# An antibody Fv against a GIY-YIG nuclease family protein

The binder, an antibody Fv, covered a patch of β-sheet on a GIY-YIG nuclease family protein, together with neighbouring helices and both ends of the target chain.

Target sequence: MPIYFTYLLECSDGSYYAGWTSDPDRRLAEHRRGQGSRYTRSRRPLRLVYTAPYATRSEAMKAERALKRLSHAQKRSLAETQELNS

Starting Fv: VH: QVQLQQPGAELVKPGASVKLSCKASGYYSTVQYTNWVKQRPGQGLEWIGNVKADGSRINYNEKFKNKATLTVDTSSSTAYMQLSSLTSDDSAFYYCVRSFSDLFAYWGQGTLVTVSA VL: EIVMTQAAPSVPVTPGESVSISCRSSKSLFGLILGYLLNWFLQRPGQSPQLLIYRASSRFSGVPDRFSGSGSETAFTLRTSRVEAEDVGVYYCMQAYQQPYTFGSGTKLELK

Co-folded model of the target and the binder:
């Protein structure tokens, strides 16, 4: 059964990009090659700073929408909390 | 989907060491961990520790840190657990489990280790 | 370390009945990011454990909808309605809140 993820990328300008994917390694590589989105293409280099797994695509998409509504400070806190707990 | 392949059984002598393997096939991601879990026959489950798929992080249950050594070979997608100084208390099933943070979704079939003189 | 308690070692059932299995933790399992970090597994005879429920109430993919989970803080319940023969086995709860991860002692579901 596939697993789906939401994720945050830290961009070169300090901003965060939220997305969802079935494969974080592949998607990060796409973003790093400039093939992920127009937003991240101009803001490389990129760092994957947060992932969260979900059993369904629908759950991951809903979580991505929730991530996009977070403030910059909230996204940073989310990334830092995951780093401490891993 | 992830499938984890473990050898079915290992027969070893007291005082020896054994190295158990867990080969992943199908989906593979460096963000996941391989966990190891002990189950004595007819008994409950104990978490031994885990290792990140890229080898960059290893965590041990304190109870097992002088018994188990966890490693990973990223080129073959294989995790290993070495058990040292074996005694009869080490006779058990040992499972590998691929997890994504709290999601313990994929279990191997387990290796039955029997420690016998 | 966090102690996980499953007070009932076994529960006999008749096919078609509903059953609840309880699990308690010695500490709240609330994670700020993902909610309550409590998993339920079924281990059928001769098989490895299978994930049924994660985050206290979320069914994993492929798990029948007759399985449900509930609870909060330190008290959690797995419920299965219309028990079938394939539901026989040992049910374990596990906390994924804090290492070392710990399991309950298991509750065996047996057909009468």

All structures and effects on binding described here were computed, and none was measured. Residues are numbered sequentially along each chain, without an antibody numbering scheme.

At the start, heavy-chain Phe100 and Leu103 lay against target Ile3 and Pro53, while light-chain CDR-L2 followed the target backbone from Pro53 to Ala55. Each mutant was made from the best design so far, the working design, and compared with it.

## CDR-L2 and CDR-H3 around target Pro53

Light-chain Arg55→Leu, in CDR-L2, was predicted to destabilize the complex severely. The arginine had hydrogen-bonded to the backbone of target Pro53, and the mutant could not be placed reliably on the target. A leucine side chain cannot donate that bond, which probably helped locate the loop.

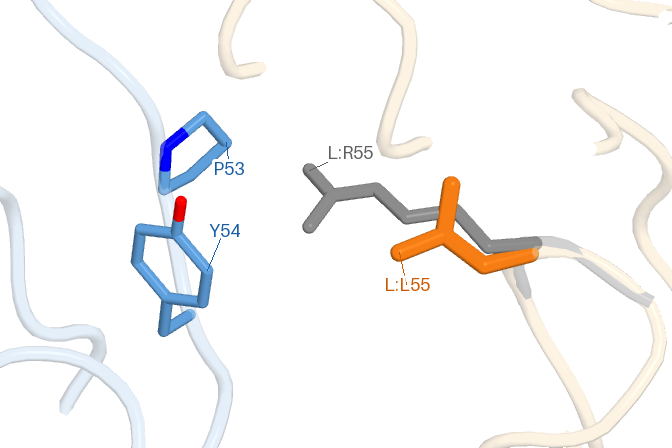
Light-chain Arg55→Leu is overlaid on the earlier pose near target Pro53 and Tyr54, with the old side chain gray, the new one orange and target residues blue. Dashes in these pictures mark polar contacts in a single prediction; the discussion ignores those that don't recur across predictions.

Heavy-chain Asp102→Val, in CDR-H3, was expected to hurt. The aspartate had only grazed target Pro53, yet valine left the binding mode uncertain. So slight a contact did not explain the loss.

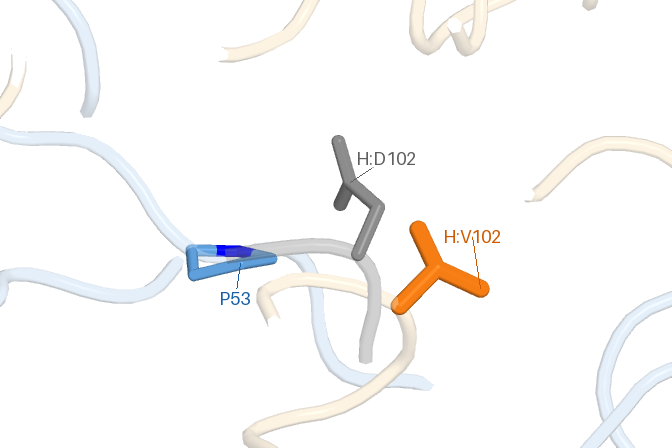
Heavy-chain Asp102→Val is shown beside target Pro53.

With heavy-chain Asp102→Ser, predicted affinity fell sharply, and again no dependable pose emerged. Since neither a hydrophobic nor a small polar residue could substitute, the carboxylate may have supported the loop's shape or the local charge balance.

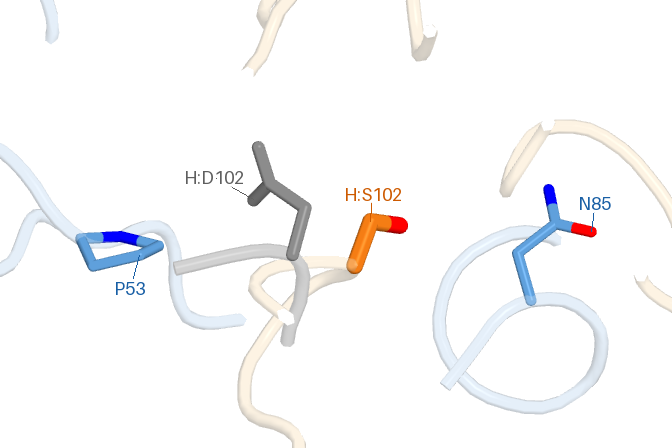
Heavy-chain Asp102→Ser is shown with target Pro53 and Asn85.

The predicted effect of heavy-chain Ser101→Thr was positive, and this mutant became the working design. Serine had brushed target Pro53; threonine also reached target Thr51 and Gln82, though just as lightly. Elsewhere, heavy-chain Arg57 gained a salt bridge to target Glu83 and a hydrogen bond to Ser86, and light-chain Ile33 met target Ala66, while heavy-chain Tyr106 lost its packing against target Ile3. The β-branched side chain may have steadied CDR-H3 and adjusted how the Fv sat.

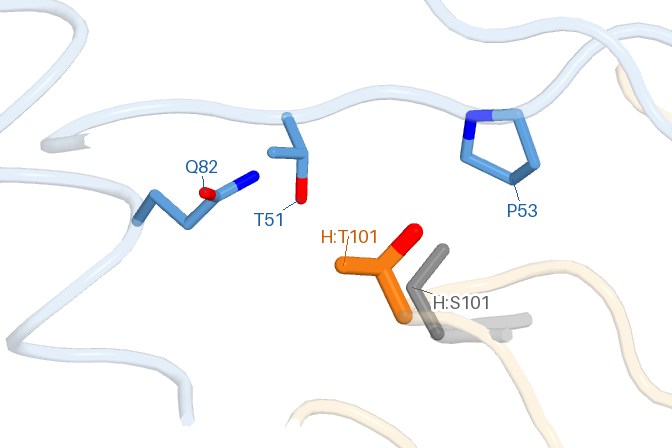
Heavy-chain Ser101→Thr is shown with target Thr51, Pro53 and Gln82.

Heavy-chain Asp102→Ser, repeated beside the new threonine, was expected to give a much weaker binder. The aspartate's glancing contact with target Pro53 again gave way to an uncertain pose, so the threonine had apparently not relieved the need for it.

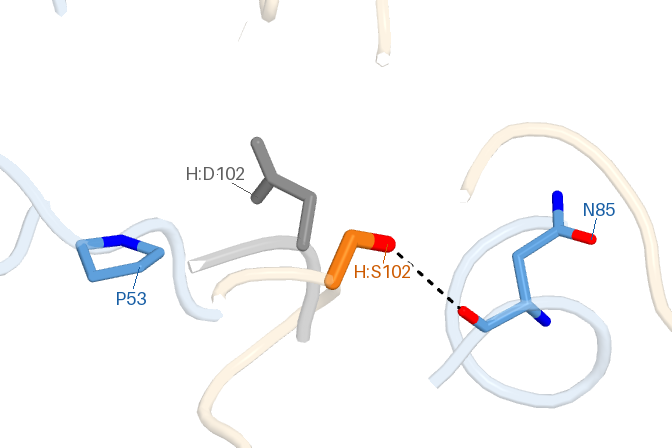
Heavy-chain Asp102→Ser appears near target Pro53 and Asn85.

Heavy-chain Tyr106→Thr, at the end of CDR-H3, had a strongly negative predicted effect. In the working design the ring only skimmed target Met1 and Ile3, and threonine kept no consistent contact. Heavy-chain Gln1 also left target Met1, and heavy-chain Arg57 lost its two new interactions. The ring perhaps mattered more for positioning the Fv than for direct contact.

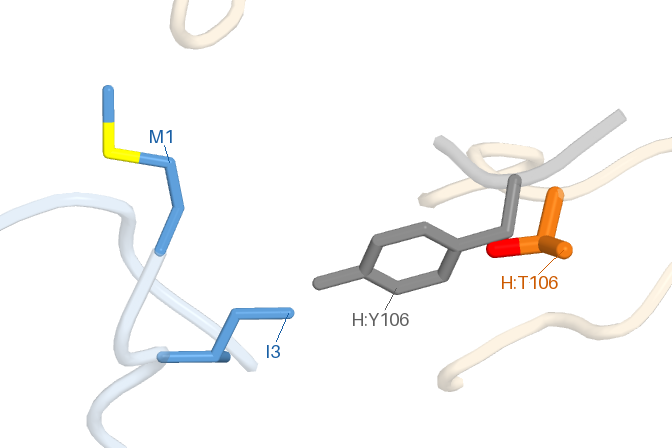
Heavy-chain Tyr106→Thr is shown with target Met1 and Ile3.

## The light-chain framework at target Ala55 and Glu59

Light-chain Tyr54→Arg was predicted to destabilize the complex greatly. This framework tyrosine had rested against target Ala55 and hydrogen-bonded both to its backbone and to target Glu59. Although arginine could in principle pair with the glutamate, the mutant had no well-defined pose.

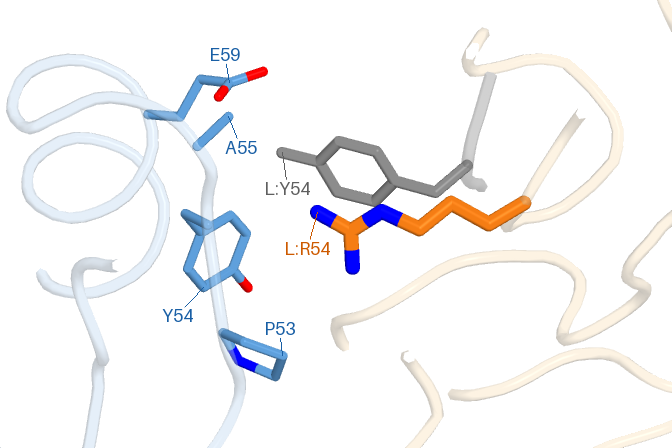
Light-chain Tyr54→Arg is shown with target Pro53, Tyr54, Ala55 and Glu59.

Light-chain Tyr54→Lys lowered predicted affinity. Lysine held none of the tyrosine's contacts, and the interface shifted. Heavy-chain Val31 and Thr101 gained contacts with target Thr51, heavy-chain Arg57 traded its hydrogen bonds to target Ser86 for packing against Glu83, and light-chain Ile33 left target Leu78.

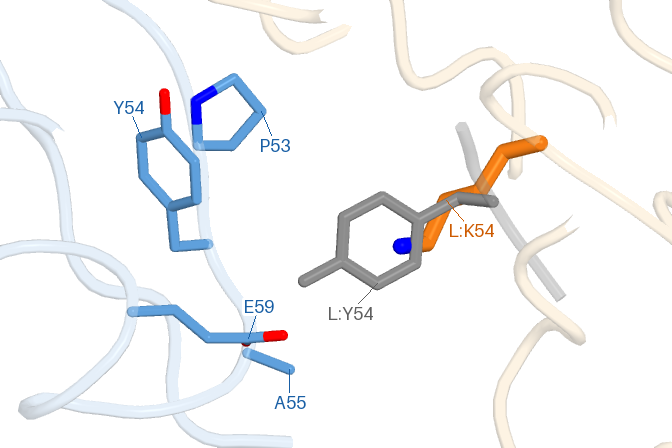
Light-chain Tyr54→Lys is drawn beside target Pro53, Tyr54, Ala55 and Glu59.

Light-chain Tyr54→Gly was expected to hurt badly. With the side chain gone, the Fv found no convincing placement. Together, the three replacements suggested that this site needed tyrosine's combination of a rigid packing surface and a well-placed hydroxyl, which a flexible positive charge could not supply.

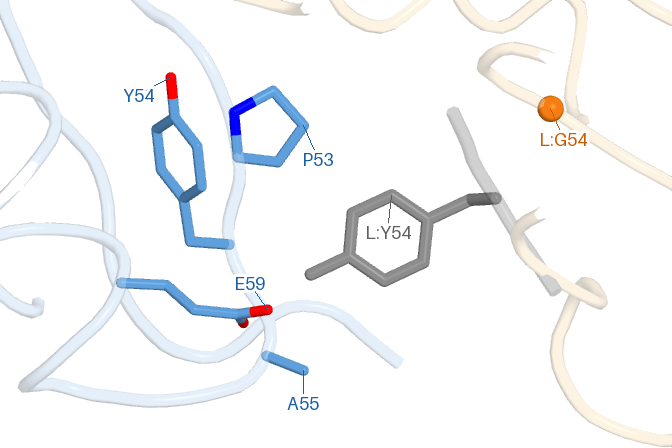
Light-chain Tyr54→Gly appears with target Pro53, Tyr54, Ala55 and Glu59.

## CDR-H2 at the target's C-terminal end

For heavy-chain Asn59→Asp, predicted affinity fell steeply. Asparagine had hydrogen-bonded to the backbone of target Ser86, whereas aspartate hardly reached that residue. Exchanging an amide donor for a negative charge near the target's acidic end was the likely cost. New contacts from heavy-chain Ser29 to target Asp25 and from heavy-chain Tyr106 to target Ile3 did not compensate.

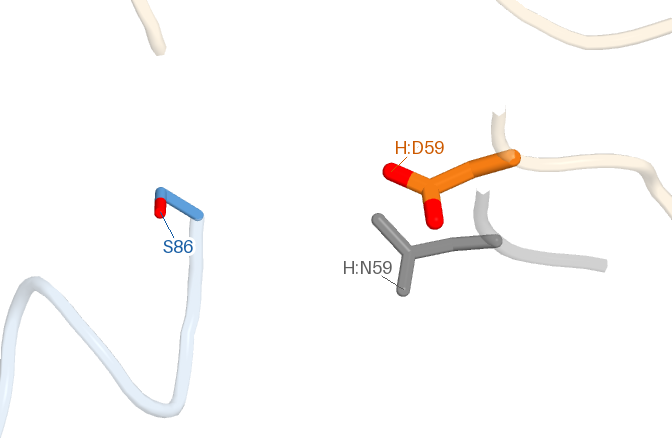
Heavy-chain Asn59→Asp is shown beside target Ser86.

Heavy-chain Arg57→Lys was predicted to stabilize the complex and was carried forward. Lysine kept the salt bridge to target Glu83, along with the packing and backbone hydrogen bond at Ser86, and exchanged a second bond to Ser86 for one to the Glu83 backbone. Its compact ammonium group may have fitted better among these oxygens. The gain came despite lost packing between heavy-chain Gln1 and target Met1, and between light-chain Ile33 and target Leu78.

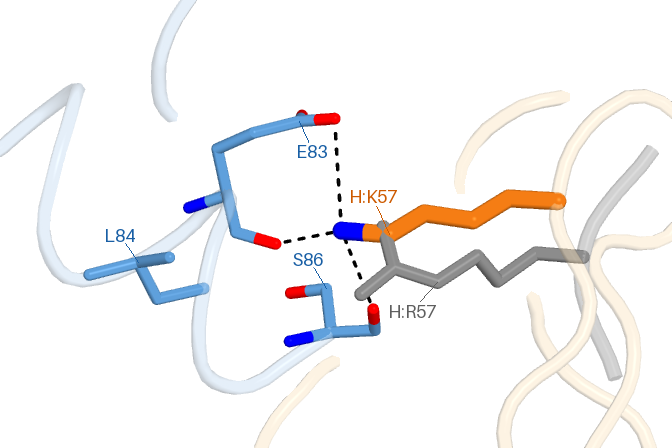
Heavy-chain Arg57→Lys is shown with target Glu83, Leu84 and Ser86.

## The target's helices and adjoining sheet

Light-chain Ile33→Arg, in CDR-L1, was expected to make a far weaker binder. Isoleucine by then lay against target Ala66, Leu67 and Leu70; arginine lay instead along target Tyr50, Leu78 and Gln82, presumably because the hydrophobic patch could not accommodate its charge. Despite some new heavy-chain packing, heavy-chain Lys57 lost its bonds to target Glu83, and light-chain Leu32 left target Leu70.

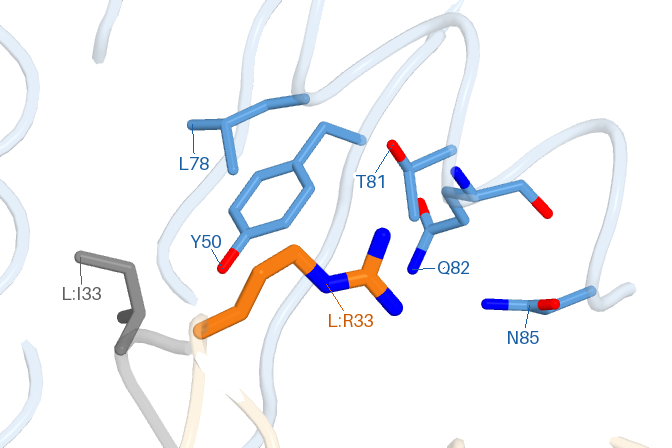
Light-chain Ile33→Arg is shown with the old binder overlaid on the new pose, near target Tyr50, Leu78, Thr81, Gln82 and Asn85.

Heavy-chain Phe100→Leu, in CDR-H3, had a negative predicted effect. Both side chains packed against target Phe5 and Pro53, and the mutant even gained contacts elsewhere, so the contacts left the result unexplained. An aromatic ring may simply have matched this surface more closely.

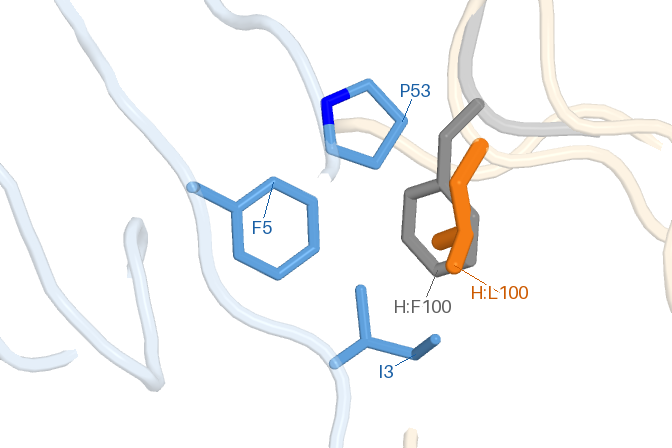
Heavy-chain Phe100→Leu is shown with target Ile3, Phe5 and Pro53.

Light-chain Ser58→Tyr, in CDR-L2, was predicted to destabilize the complex. Serine had scarcely met target Glu59, whereas tyrosine pressed against it, and light-chain Ile33 regained target Leu78. Covering a carboxylate without hydrogen-bonding to it may have cost more in desolvation than the packing returned.

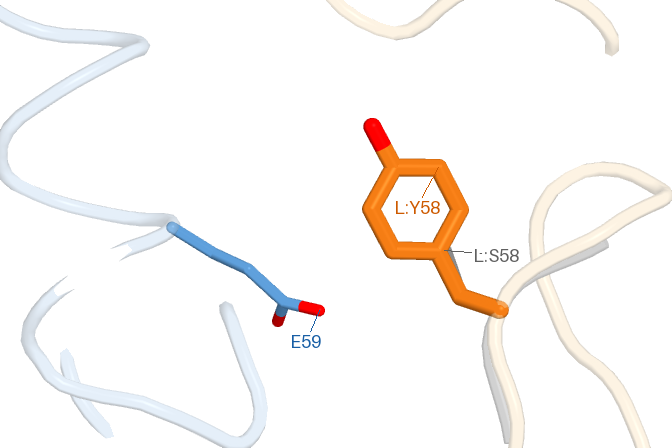
Light-chain Ser58→Tyr is shown beside target Glu59.

With light-chain Ile33→Phe, predicted affinity rose, and the replacement joined the working design. Phenylalanine kept the contacts with target Ala66, Leu67 and Leu70 and added Leu78, probably filling the hydrophobic patch more completely. Heavy-chain Tyr27 and Tyr106 gained contacts with target Asp23 and Met1, respectively. Lost were the salt bridge from heavy-chain Lys57 to target Glu83, the packing of light-chain Leu32 against target Leu70, and a hydrogen bond from light-chain Gln99 to target Asn85.

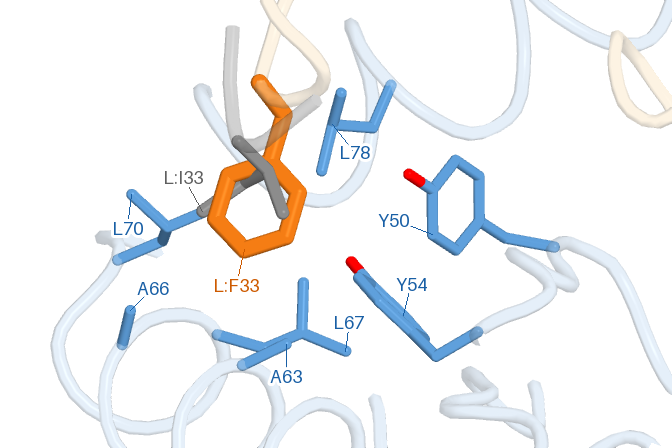
Light-chain Ile33→Phe is shown among target residues including Ala66, Leu67, Leu70 and Leu78.

## CDR-H1 around target Asp23 and Pro24

Heavy-chain Tyr27→Ser left predicted affinity essentially unchanged and was not kept. Tyrosine had packed against target Asp23 and hydrogen-bonded to it; serine made no lasting contact, and light-chain Phe60 lost touch with target Ile3. These interactions apparently contributed little on balance.

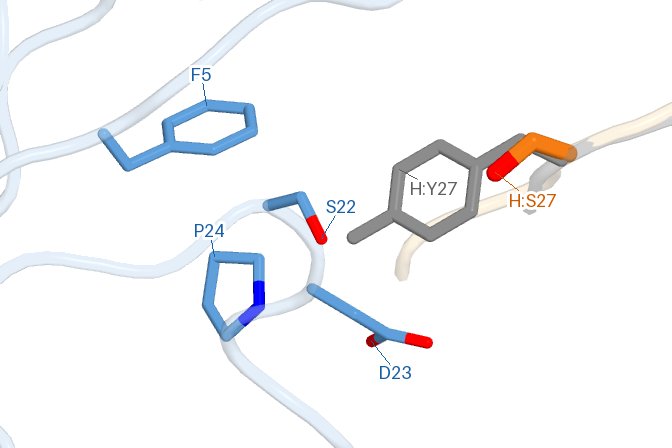
Heavy-chain Tyr27→Ser is shown with target Phe5, Ser22, Asp23 and Pro24.

Heavy-chain Val31→Ile was expected to help and was retained. Valine had packed only against target Pro24, while isoleucine also reached Phe5 and Thr51 on the target's strands. The extra carbon plausibly filled a small gap while preserving the β-branched shape.

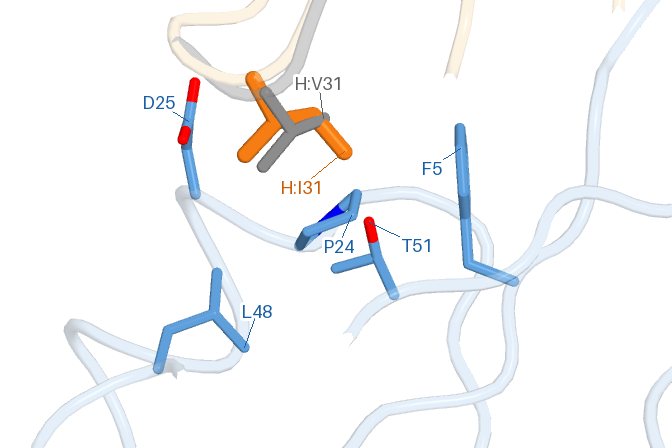
Heavy-chain Val31→Ile is shown with target Phe5, Pro24, Asp25, Leu48 and Thr51.

## The whole interface

The best design combined heavy-chain Val31→Ile, Arg57→Lys and Ser101→Thr with light-chain Ile33→Phe. It was expected to be a much stronger binder than the starting Fv, and its interface was modelled with confidence.

Final Fv: VH: QVQLQQPGAELVKPGASVKLSCKASGYYSTIQYTNWVKQRPGQGLEWIGNVKADGSKINYNEKFKNKATLTVDTSSSTAYMQLSSLTSDDSAFYYCVRSFTDLFAYWGQGTLVTVSA VL: EIVMTQAAPSVPVTPGESVSISCRSSKSLFGLFLGYLLNWFLQRPGQSPQLLIYRASSRFSGVPDRFSGSGSETAFTLRTSRVEAEDVGVYYCMQAYQQPYTFGSGTKLELK

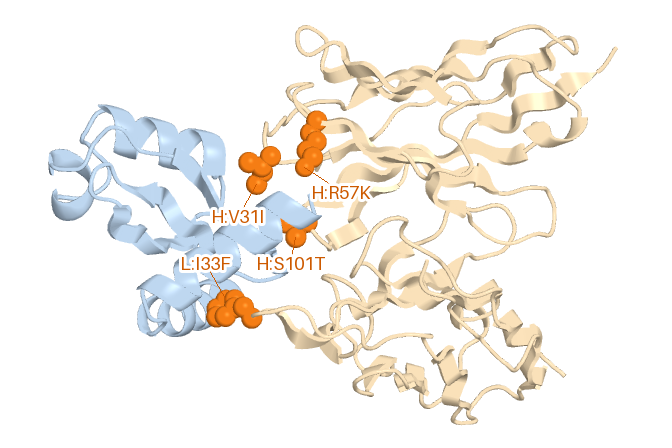
The final complex is shown with the target pale blue, the binder pale orange and the side chains that differ from the start as orange spheres.

The predictions favored generous hydrophobic side chains on the target's nonpolar patches: phenylalanine at light-chain 33 against the helices, and isoleucine at heavy-chain 31 and phenylalanine at heavy-chain 100 around target Phe5. Heavy-chain Thr101, Tyr106 and the untested Leu103 completed the cover over target Ile3 and Pro53. Where the target offered backbone, they favored hydrogen-bond donors, namely light-chain Tyr54 and Arg55 and heavy-chain Lys57 and Asn59.

They disfavored removing those donors, shrinking heavy-chain Phe100 or Tyr106, putting charge on the helical patch, adding an acid near target Ser86, or crowding target Glu59. Contact alone was an imperfect guide: heavy-chain Tyr27 could give up its interactions at little predicted cost, whereas heavy-chain Asp102, which hardly met the target, was best left as aspartate.